Mutating a helical minibinder against a viral methyltransferase

The binder covered a surface formed by the target's amino terminus, several strands and their adjoining loops, and part of a helix, a patch where aromatic side chains lay among arginines. The target was a methyltransferase from a viral metagenome, possibly a single domain of it, and the binder had 94 residues. Every structure and outcome described here was computed, not measured in an assay.

Target sequence: MQFTIKCVKDFLAREGFVYTVRGYKMRDDEIFIRGLGKHQRIFVKEIQTKQDLDEFVTCSGFNNTENWWQTILRFCGNNQKWLYLVEKRG

Starting binder sequence: GLLSEIVDEAIDELAEEHPELFEENRLLLKAYALFHVAEAYEDYDLASYASSIASNVKDILYDVVGGNPEAAMEEIEEELEEDPEFAALYAEAQ

Structure prediction before any mutation:
Amino acid sequence: MQFTIKCVKDFLAREGFVYTVRGYKMRDDEIFIRGLGKHQRIFVKEIQTKQDLDEFVTCSGFNNTENWWQTILRFCGNNQKWLYLVEKRG
Amino acid sequence: GLLSEIVDEAIDELAEEHPELFEENRLLLKAYALFHVAEAYEDYDLASYASSIASNVKDILYDVVGGNPEAAMEEIEEELEEDPEFAALYAEAQ
């Protein structure tokens, strides 16, 4: 799991955590993010609709739910969407 | 070296399931994996951590194989154009 989208990576670097969505299921694990160090990846919930994002969007790096949703559609397509919390460790 | 060999073995496993993507993009995806994993293991004994490295490489490449590969490759190519360290790793992989 890596972060290529600038607004998301900037949020993670600044706040030490971020909510992120992927189109694949991953176990909870320690991950390394280049330039930011060690983090913990934690599964939060499945995302079914755009409205499921509303409670997390302020901690996603995106300005609004619509921009976040359009990015999710671009990278995830029709896959099941999995929400993760990524938190800095150490 | 050994890190490159570990990355190649992890890629070989993914390439069995995604032969066209890796046939067309192997060198770029290898450089991408190296770029994102090398800092994490800079001070480690690579032989002792080979399984952990391989797992992290697969996790990095799941952003490509487990989603929309066209979108993921576009972002990787933009990063290649913008980051001289990534570009140097890609050039070395040639």

Mutations always refer to the binder. Each variant was built from the current lead, initially the starting design, and compared with it. Because mutations came in pairs, neither could be judged alone.

H36Y/A40D changed two residues of binder helix 2: H36 hydrogen-bonded to target Q2, and A40 rested against target F32. With the pair introduced, predicted affinity fell. The tyrosine touched target Q2 and R34 without forming the hydrogen bond, while the aspartate put a charge beside the F32 ring. Either could have been costly.

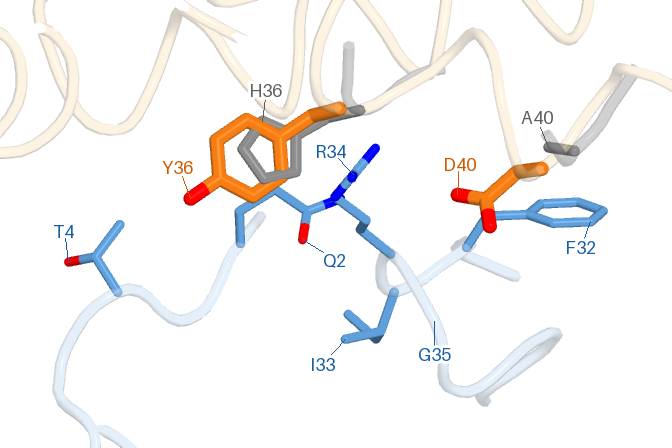
H36Y/A40D near target Q2, F32 and R34, with old side chains in gray, new ones in orange and target residues in blue. Here and below, any dashes link polar atoms that lie close in one sampled model; the discussion ignores those that don't recur across predictions.

G66T/A71Y replaced a helix 3 glycine whose backbone bonded to target N79 and a helix 4 alanine that lay against target R74 and F75. The pair weakened modelled binding. Threonine reached target Y24 but lost the backbone bond. Tyrosine kept the alanine's partners, yet binder E74 and E75 lost their salt bridges to target R74, suggesting that the ring crowded this site.

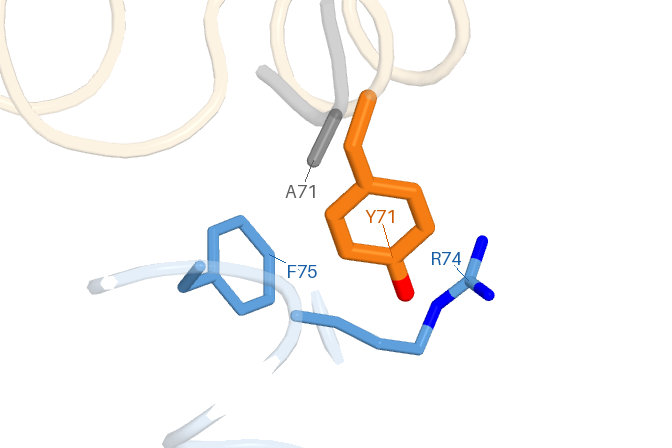
A71Y beside target R74 and F75.

A40K/E75F altered the alanine next to target F32 and a helix 4 glutamate that paired with target R74 and touched F75. The prediction was affinity-neutral, and the lead was retained. Lysine still lay against F32, and the new phenylalanine contacted target I5, R74 and F75. Added nonpolar contact may have offset the missing salt bridge.

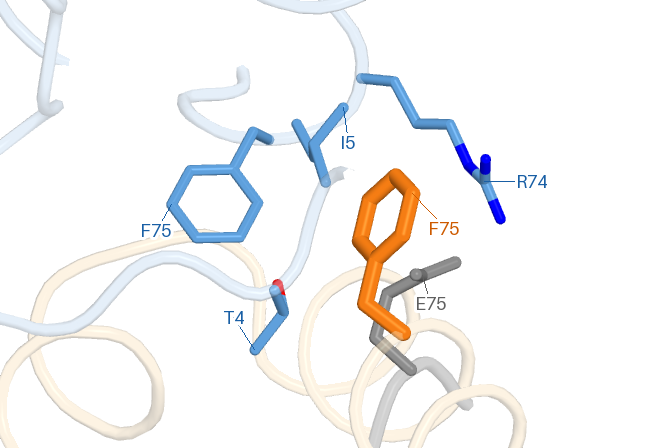
E75F among target T4, I5, R74 and F75.

A40L/G66R enlarged the small residues facing target F32 and N79. This binder was predicted to underperform the current lead. Leucine stayed on F32, and arginine kept the backbone bond while reaching target Y24. A hydrogen bond from binder S55 to target R27 disappeared, but it had also vanished in the neutral variant, so the contacts offered no clear explanation.

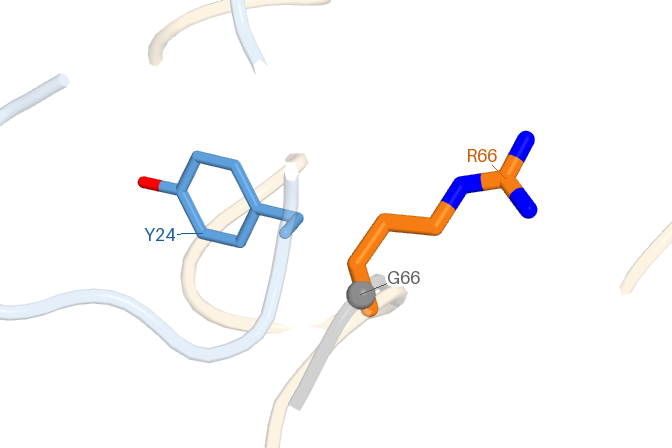
G66R next to target Y24.

F35Q/E39D acted on helix 2, where F35 lay along target R34 and bonded to it through the backbone, and E39 touched target F32 and bonded to the backbone of target G35. For this variant, computed binding deteriorated. Glutamine hydrogen-bonded to R34, but aspartate touched only R34. Being one carbon shorter than glutamate, it probably could not reach the former partners.

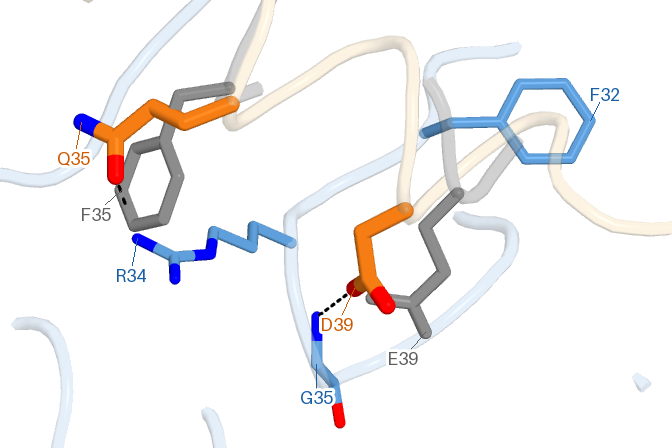
F35Q/E39D with target F32, R34 and G35.

N68Y/A71Y placed tyrosines at two positions contacting target R74 and F75; N68, in a loop, hydrogen-bonded to the backbone of both. Binding was expected to be weaker. The loop tyrosine touched target G77 instead and lost both bonds. As in the earlier A71Y variant, binder E75 lost its salt bridge, again suggesting limited room.

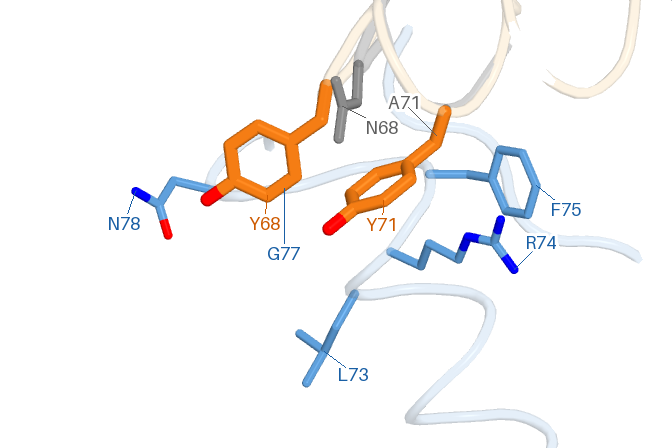
N68Y/A71Y near target R74, F75 and G77.

E39L/D63N removed two carboxylates. E39 spanned target F32 and G35, while D63, in helix 3, formed a salt bridge with target R22 and hydrogen bonds with target Y24 and the Q2 backbone. With these substitutions, modelled affinity dropped. Leucine found no lasting partner, asparagine only grazed R22 and Y24, and binder D59 lost its backbone bond to target M1. Several binder tyrosines now met F32, hinting at a shifted pose.

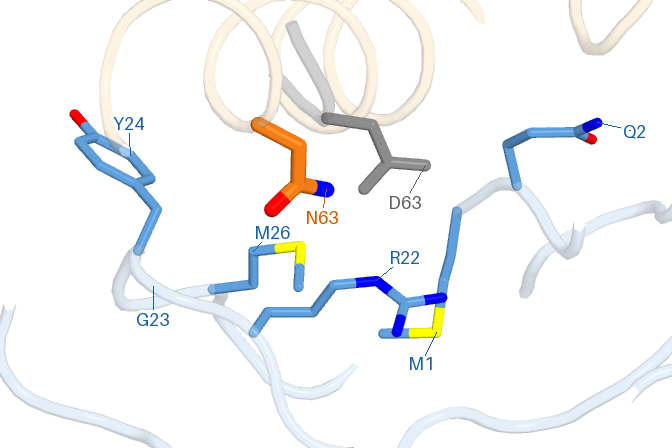
D63N facing target Q2, R22 and Y24.

F35Y/N56Q modified the ring alongside target R34 and a helix 3 asparagine that scarcely reached target E30. The pair strengthened predicted binding and became the current lead. Tyrosine preserved the contacts with R34 and added a hydrogen bond, and the longer glutamine bonded to the E30 backbone. Both plausibly helped by extending polar reach without sacrificing existing contacts.

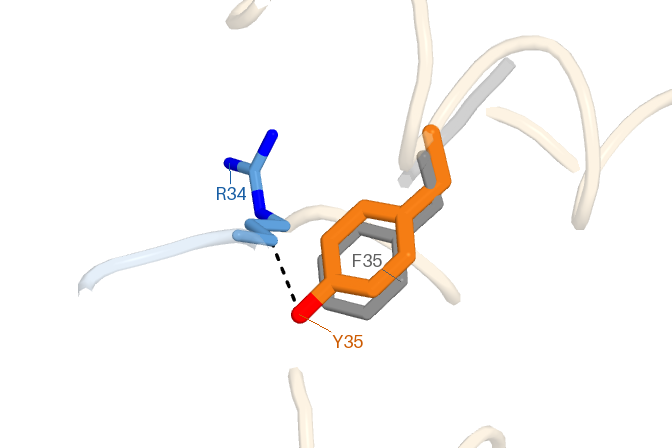
F35Y alongside target R34.

I60V/E75Q trimmed a helix 3 isoleucine touching target Q2 and neutralized the glutamate that contacted target T4, F75 and R74. The change was computed to enhance affinity, and it too was carried forward. Valine still touched Q2. Glutamine gave up the R74 salt bridge but bonded to the T4 backbone, perhaps because an amide can donate a hydrogen bond whereas a carboxylate cannot.

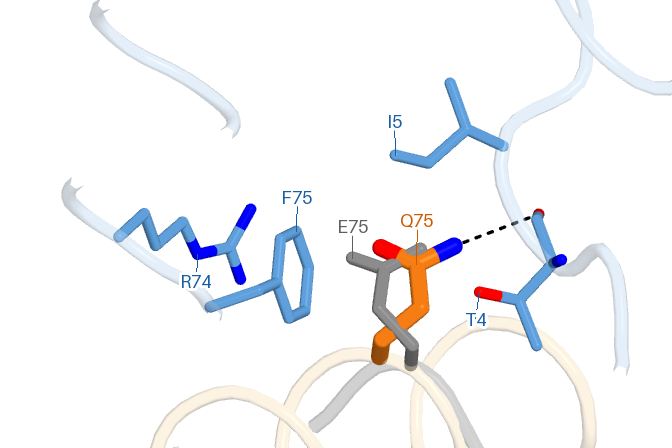
E75Q amid target T4, R74 and F75.

E39V/D59L substituted hydrocarbon side chains for E39, which met target F32 and G35, and for D59 in helix 3, which bonded to the target M1 backbone, touched M26 and paired with R41. In the prediction, this binder fell far short of the current lead. No reliable pose emerged, so new contacts could not be assigned. Removing two polar anchors at once was a plausible cause.

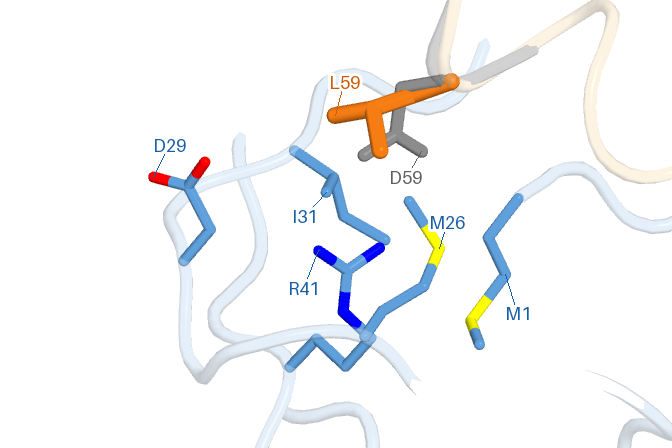
D59L laid onto the earlier design's pose, near target M1, M26 and R41.

Y35E/V60N exchanged the tyrosine on target R34 and the valine on target Q2. For this variant, predicted binding deteriorated sharply. Glutamate formed a salt bridge with R34, and asparagine bonded to Q2 and the target M1 backbone. However, the backbone bond to R34 was lost, as was packing against target F32 and M26. The new polar links apparently could not make up for a poorer fit.

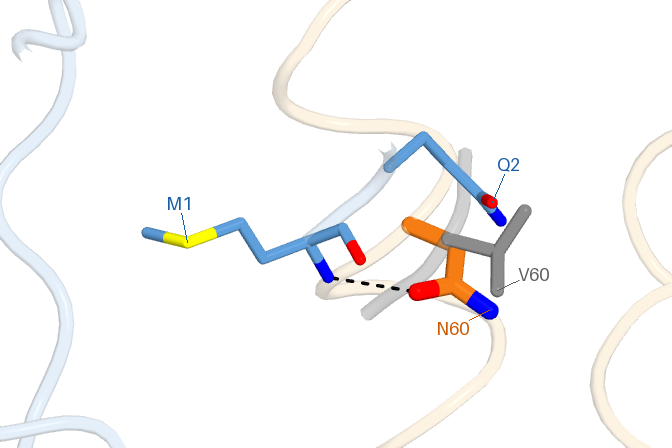
V60N beside target M1 and Q2.

E39L/Y62L replaced the glutamate at target F32 and G35 together with a helix 3 tyrosine resting on target Y24 and M26. There was reason to expect weaker binding. The leucine at 39 only brushed target R34, and the one at 62 kept Y24 but lost M26. Binder D59 also lost its bonds to target M1, suggesting that the disturbance spread.

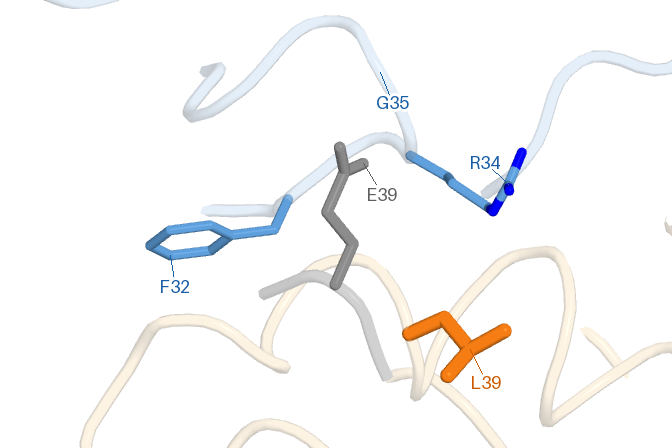
E39L near target F32, R34 and G35.

E39R/A71S reversed the charge facing target F32 and G35 and added a hydroxyl to the alanine on target R74 and F75. With both introduced, computed affinity fell steeply. The arginine lay close to target R34, where repulsion was likely, and the bonds from binder D59 to target M1 disappeared. Serine bonded to the R74 backbone but no longer touched F75.

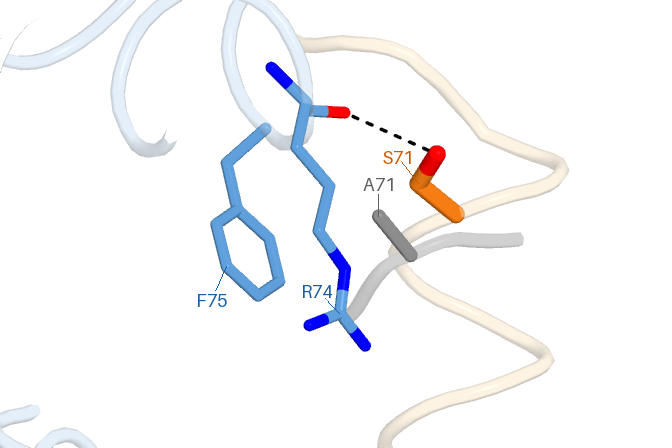
A71S next to target R74 and F75.

K30R/H36Y changed a helix 2 lysine with no persistent target contact and the histidine bonded to target Q2. The pair weakened modelled binding. Arginine remained off the interface, while tyrosine again touched target Q2 and R34 without the hydrogen bond, and binder E39 lost contact with target F32. Both H36Y variants having fared poorly, the larger ring was the likelier culprit.

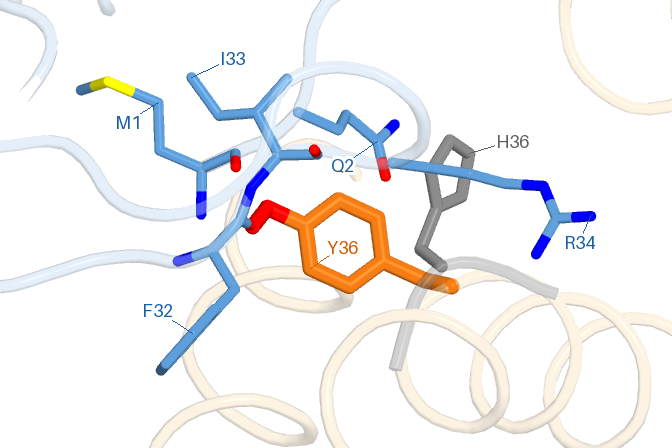
H36Y among target Q2, F32 and R34.

E39M/D63G altered the glutamate at target F32 and G35 and the aspartate engaging target M1, Q2, R22 and Y24. The prediction was strongly affinity-reducing. Methionine made no stable contact, glycine barely approached Y24, and neighboring bonds to M1 and Q2 were lost. Glycine could supply none of the aspartate's side-chain interactions and may also have loosened the helix.

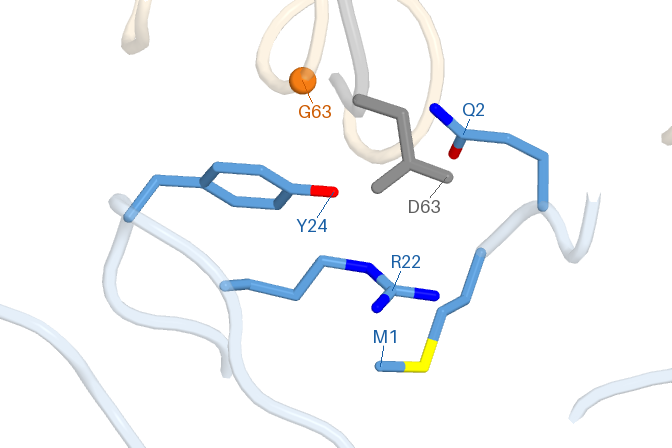
D63G opposite target M1, Q2, R22 and Y24.

Y35K/E39I replaced the helix 2 residues contacting target R34, F32 and G35. This binder was predicted to perform far below the current lead. Both new side chains touched R34, but lysine brought a like charge to it, and isoleucine could not hydrogen-bond to G35. Repulsion and the missing bond probably compounded each other.

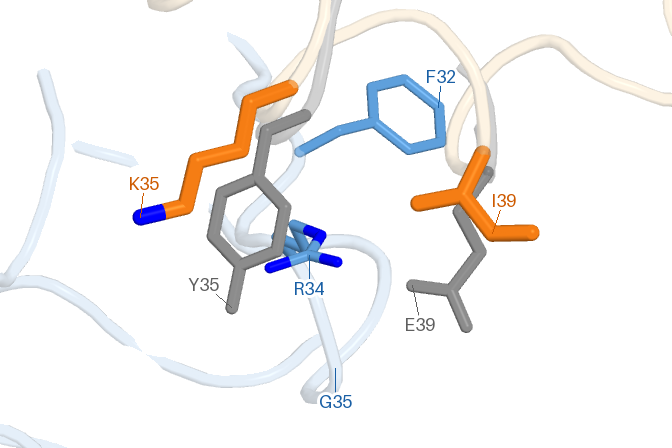
Y35K/E39I with target F32, R34 and G35.

A40D/Q75E introduced acids at the alanine against target F32 and the glutamine bonded to target T4. For this variant, computed binding deteriorated greatly. Glutamate regained the salt bridge to target R74 but lost T4. Aspartate stayed on F32, while adjacent binder E39 lost its hold on target F32 and G35. Because earlier leads had tolerated E75, the aspartate may have accounted for much of the loss.

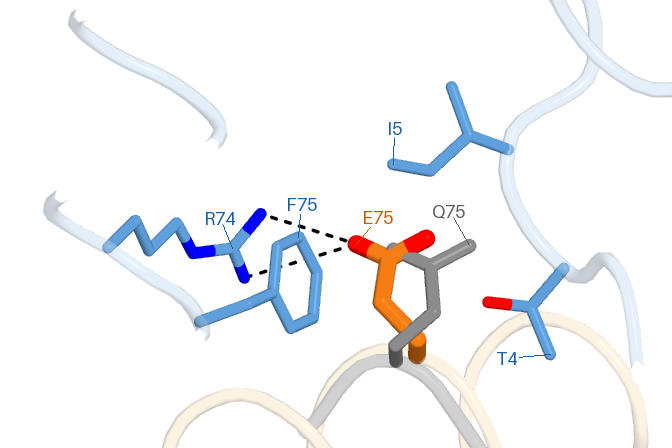
Q75E near target T4, R74 and F75.

Y32W/A47E changed a helix 2 tyrosine that only skimmed target Q2 and T4 and a loop alanine with no steady target contact. Binding was expected to be stronger, and the variant became the lead. Tryptophan settled against Q2, whereas glutamate stayed clear of the target. The broader ring was the more evident explanation, although an indirect effect of the added charge remained possible.

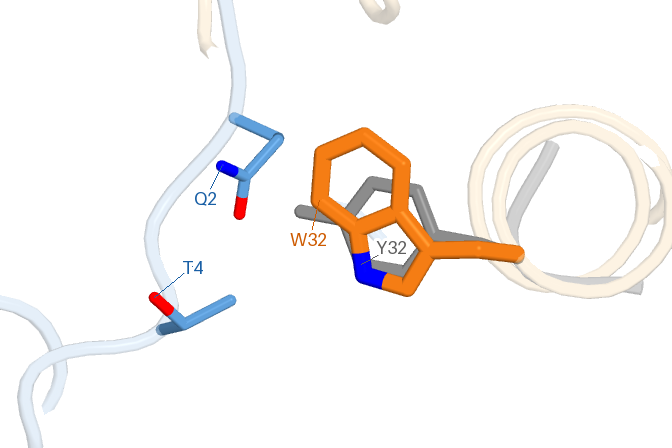
Y32W beside target Q2 and T4.

That variant was the best overall, carrying Y32W/F35Y/A47E/N56Q/I60V/E75Q. It had a confidently modelled interface and was predicted to bind far better than the starting design.

Final binder sequence: GLLSEIVDEAIDELAEEHPELFEENRLLLKAWALYHVAEAYEDYDLESYASSIASQVKDVLYDVVGGNPEAAMEQIEEELEEDPEFAALYAEAQ

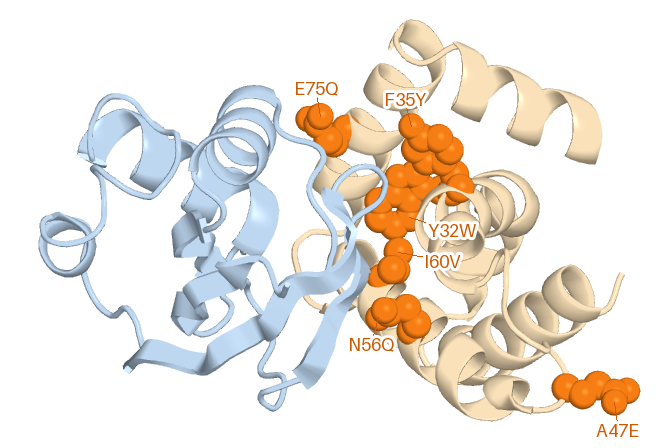
The final complex, with the target in pale blue, the binder in pale orange and side chains differing from the start as orange spheres.

Taken together, the predictions favored a binder anchored by three acids: E39 reaching target F32 and the G35 backbone, D59 engaging target M1 and R41, and D63 linking target Q2, R22 and Y24. Every variant that replaced one of these fared worse, though always alongside a second mutation. Around them, the favored side chains were tyrosine at 35 against target R34, tyrosine at 62 over target Y24 and M26, and tryptophan at 32, histidine at 36 and valine at 60 around target Q2.

Near target R74 and F75, the predictions favored the backbone bonds of binder N68, a small alanine at 71 and a neutral glutamine at 75, with glycine retained at 66. They disfavored positive charge beside target R34, aspartate at 40 against target F32, and tyrosine at 36, 68 or 71. New hydrogen bonds and salt bridges were no guarantee of a predicted gain, which came only in variants that left the three acidic anchors in place.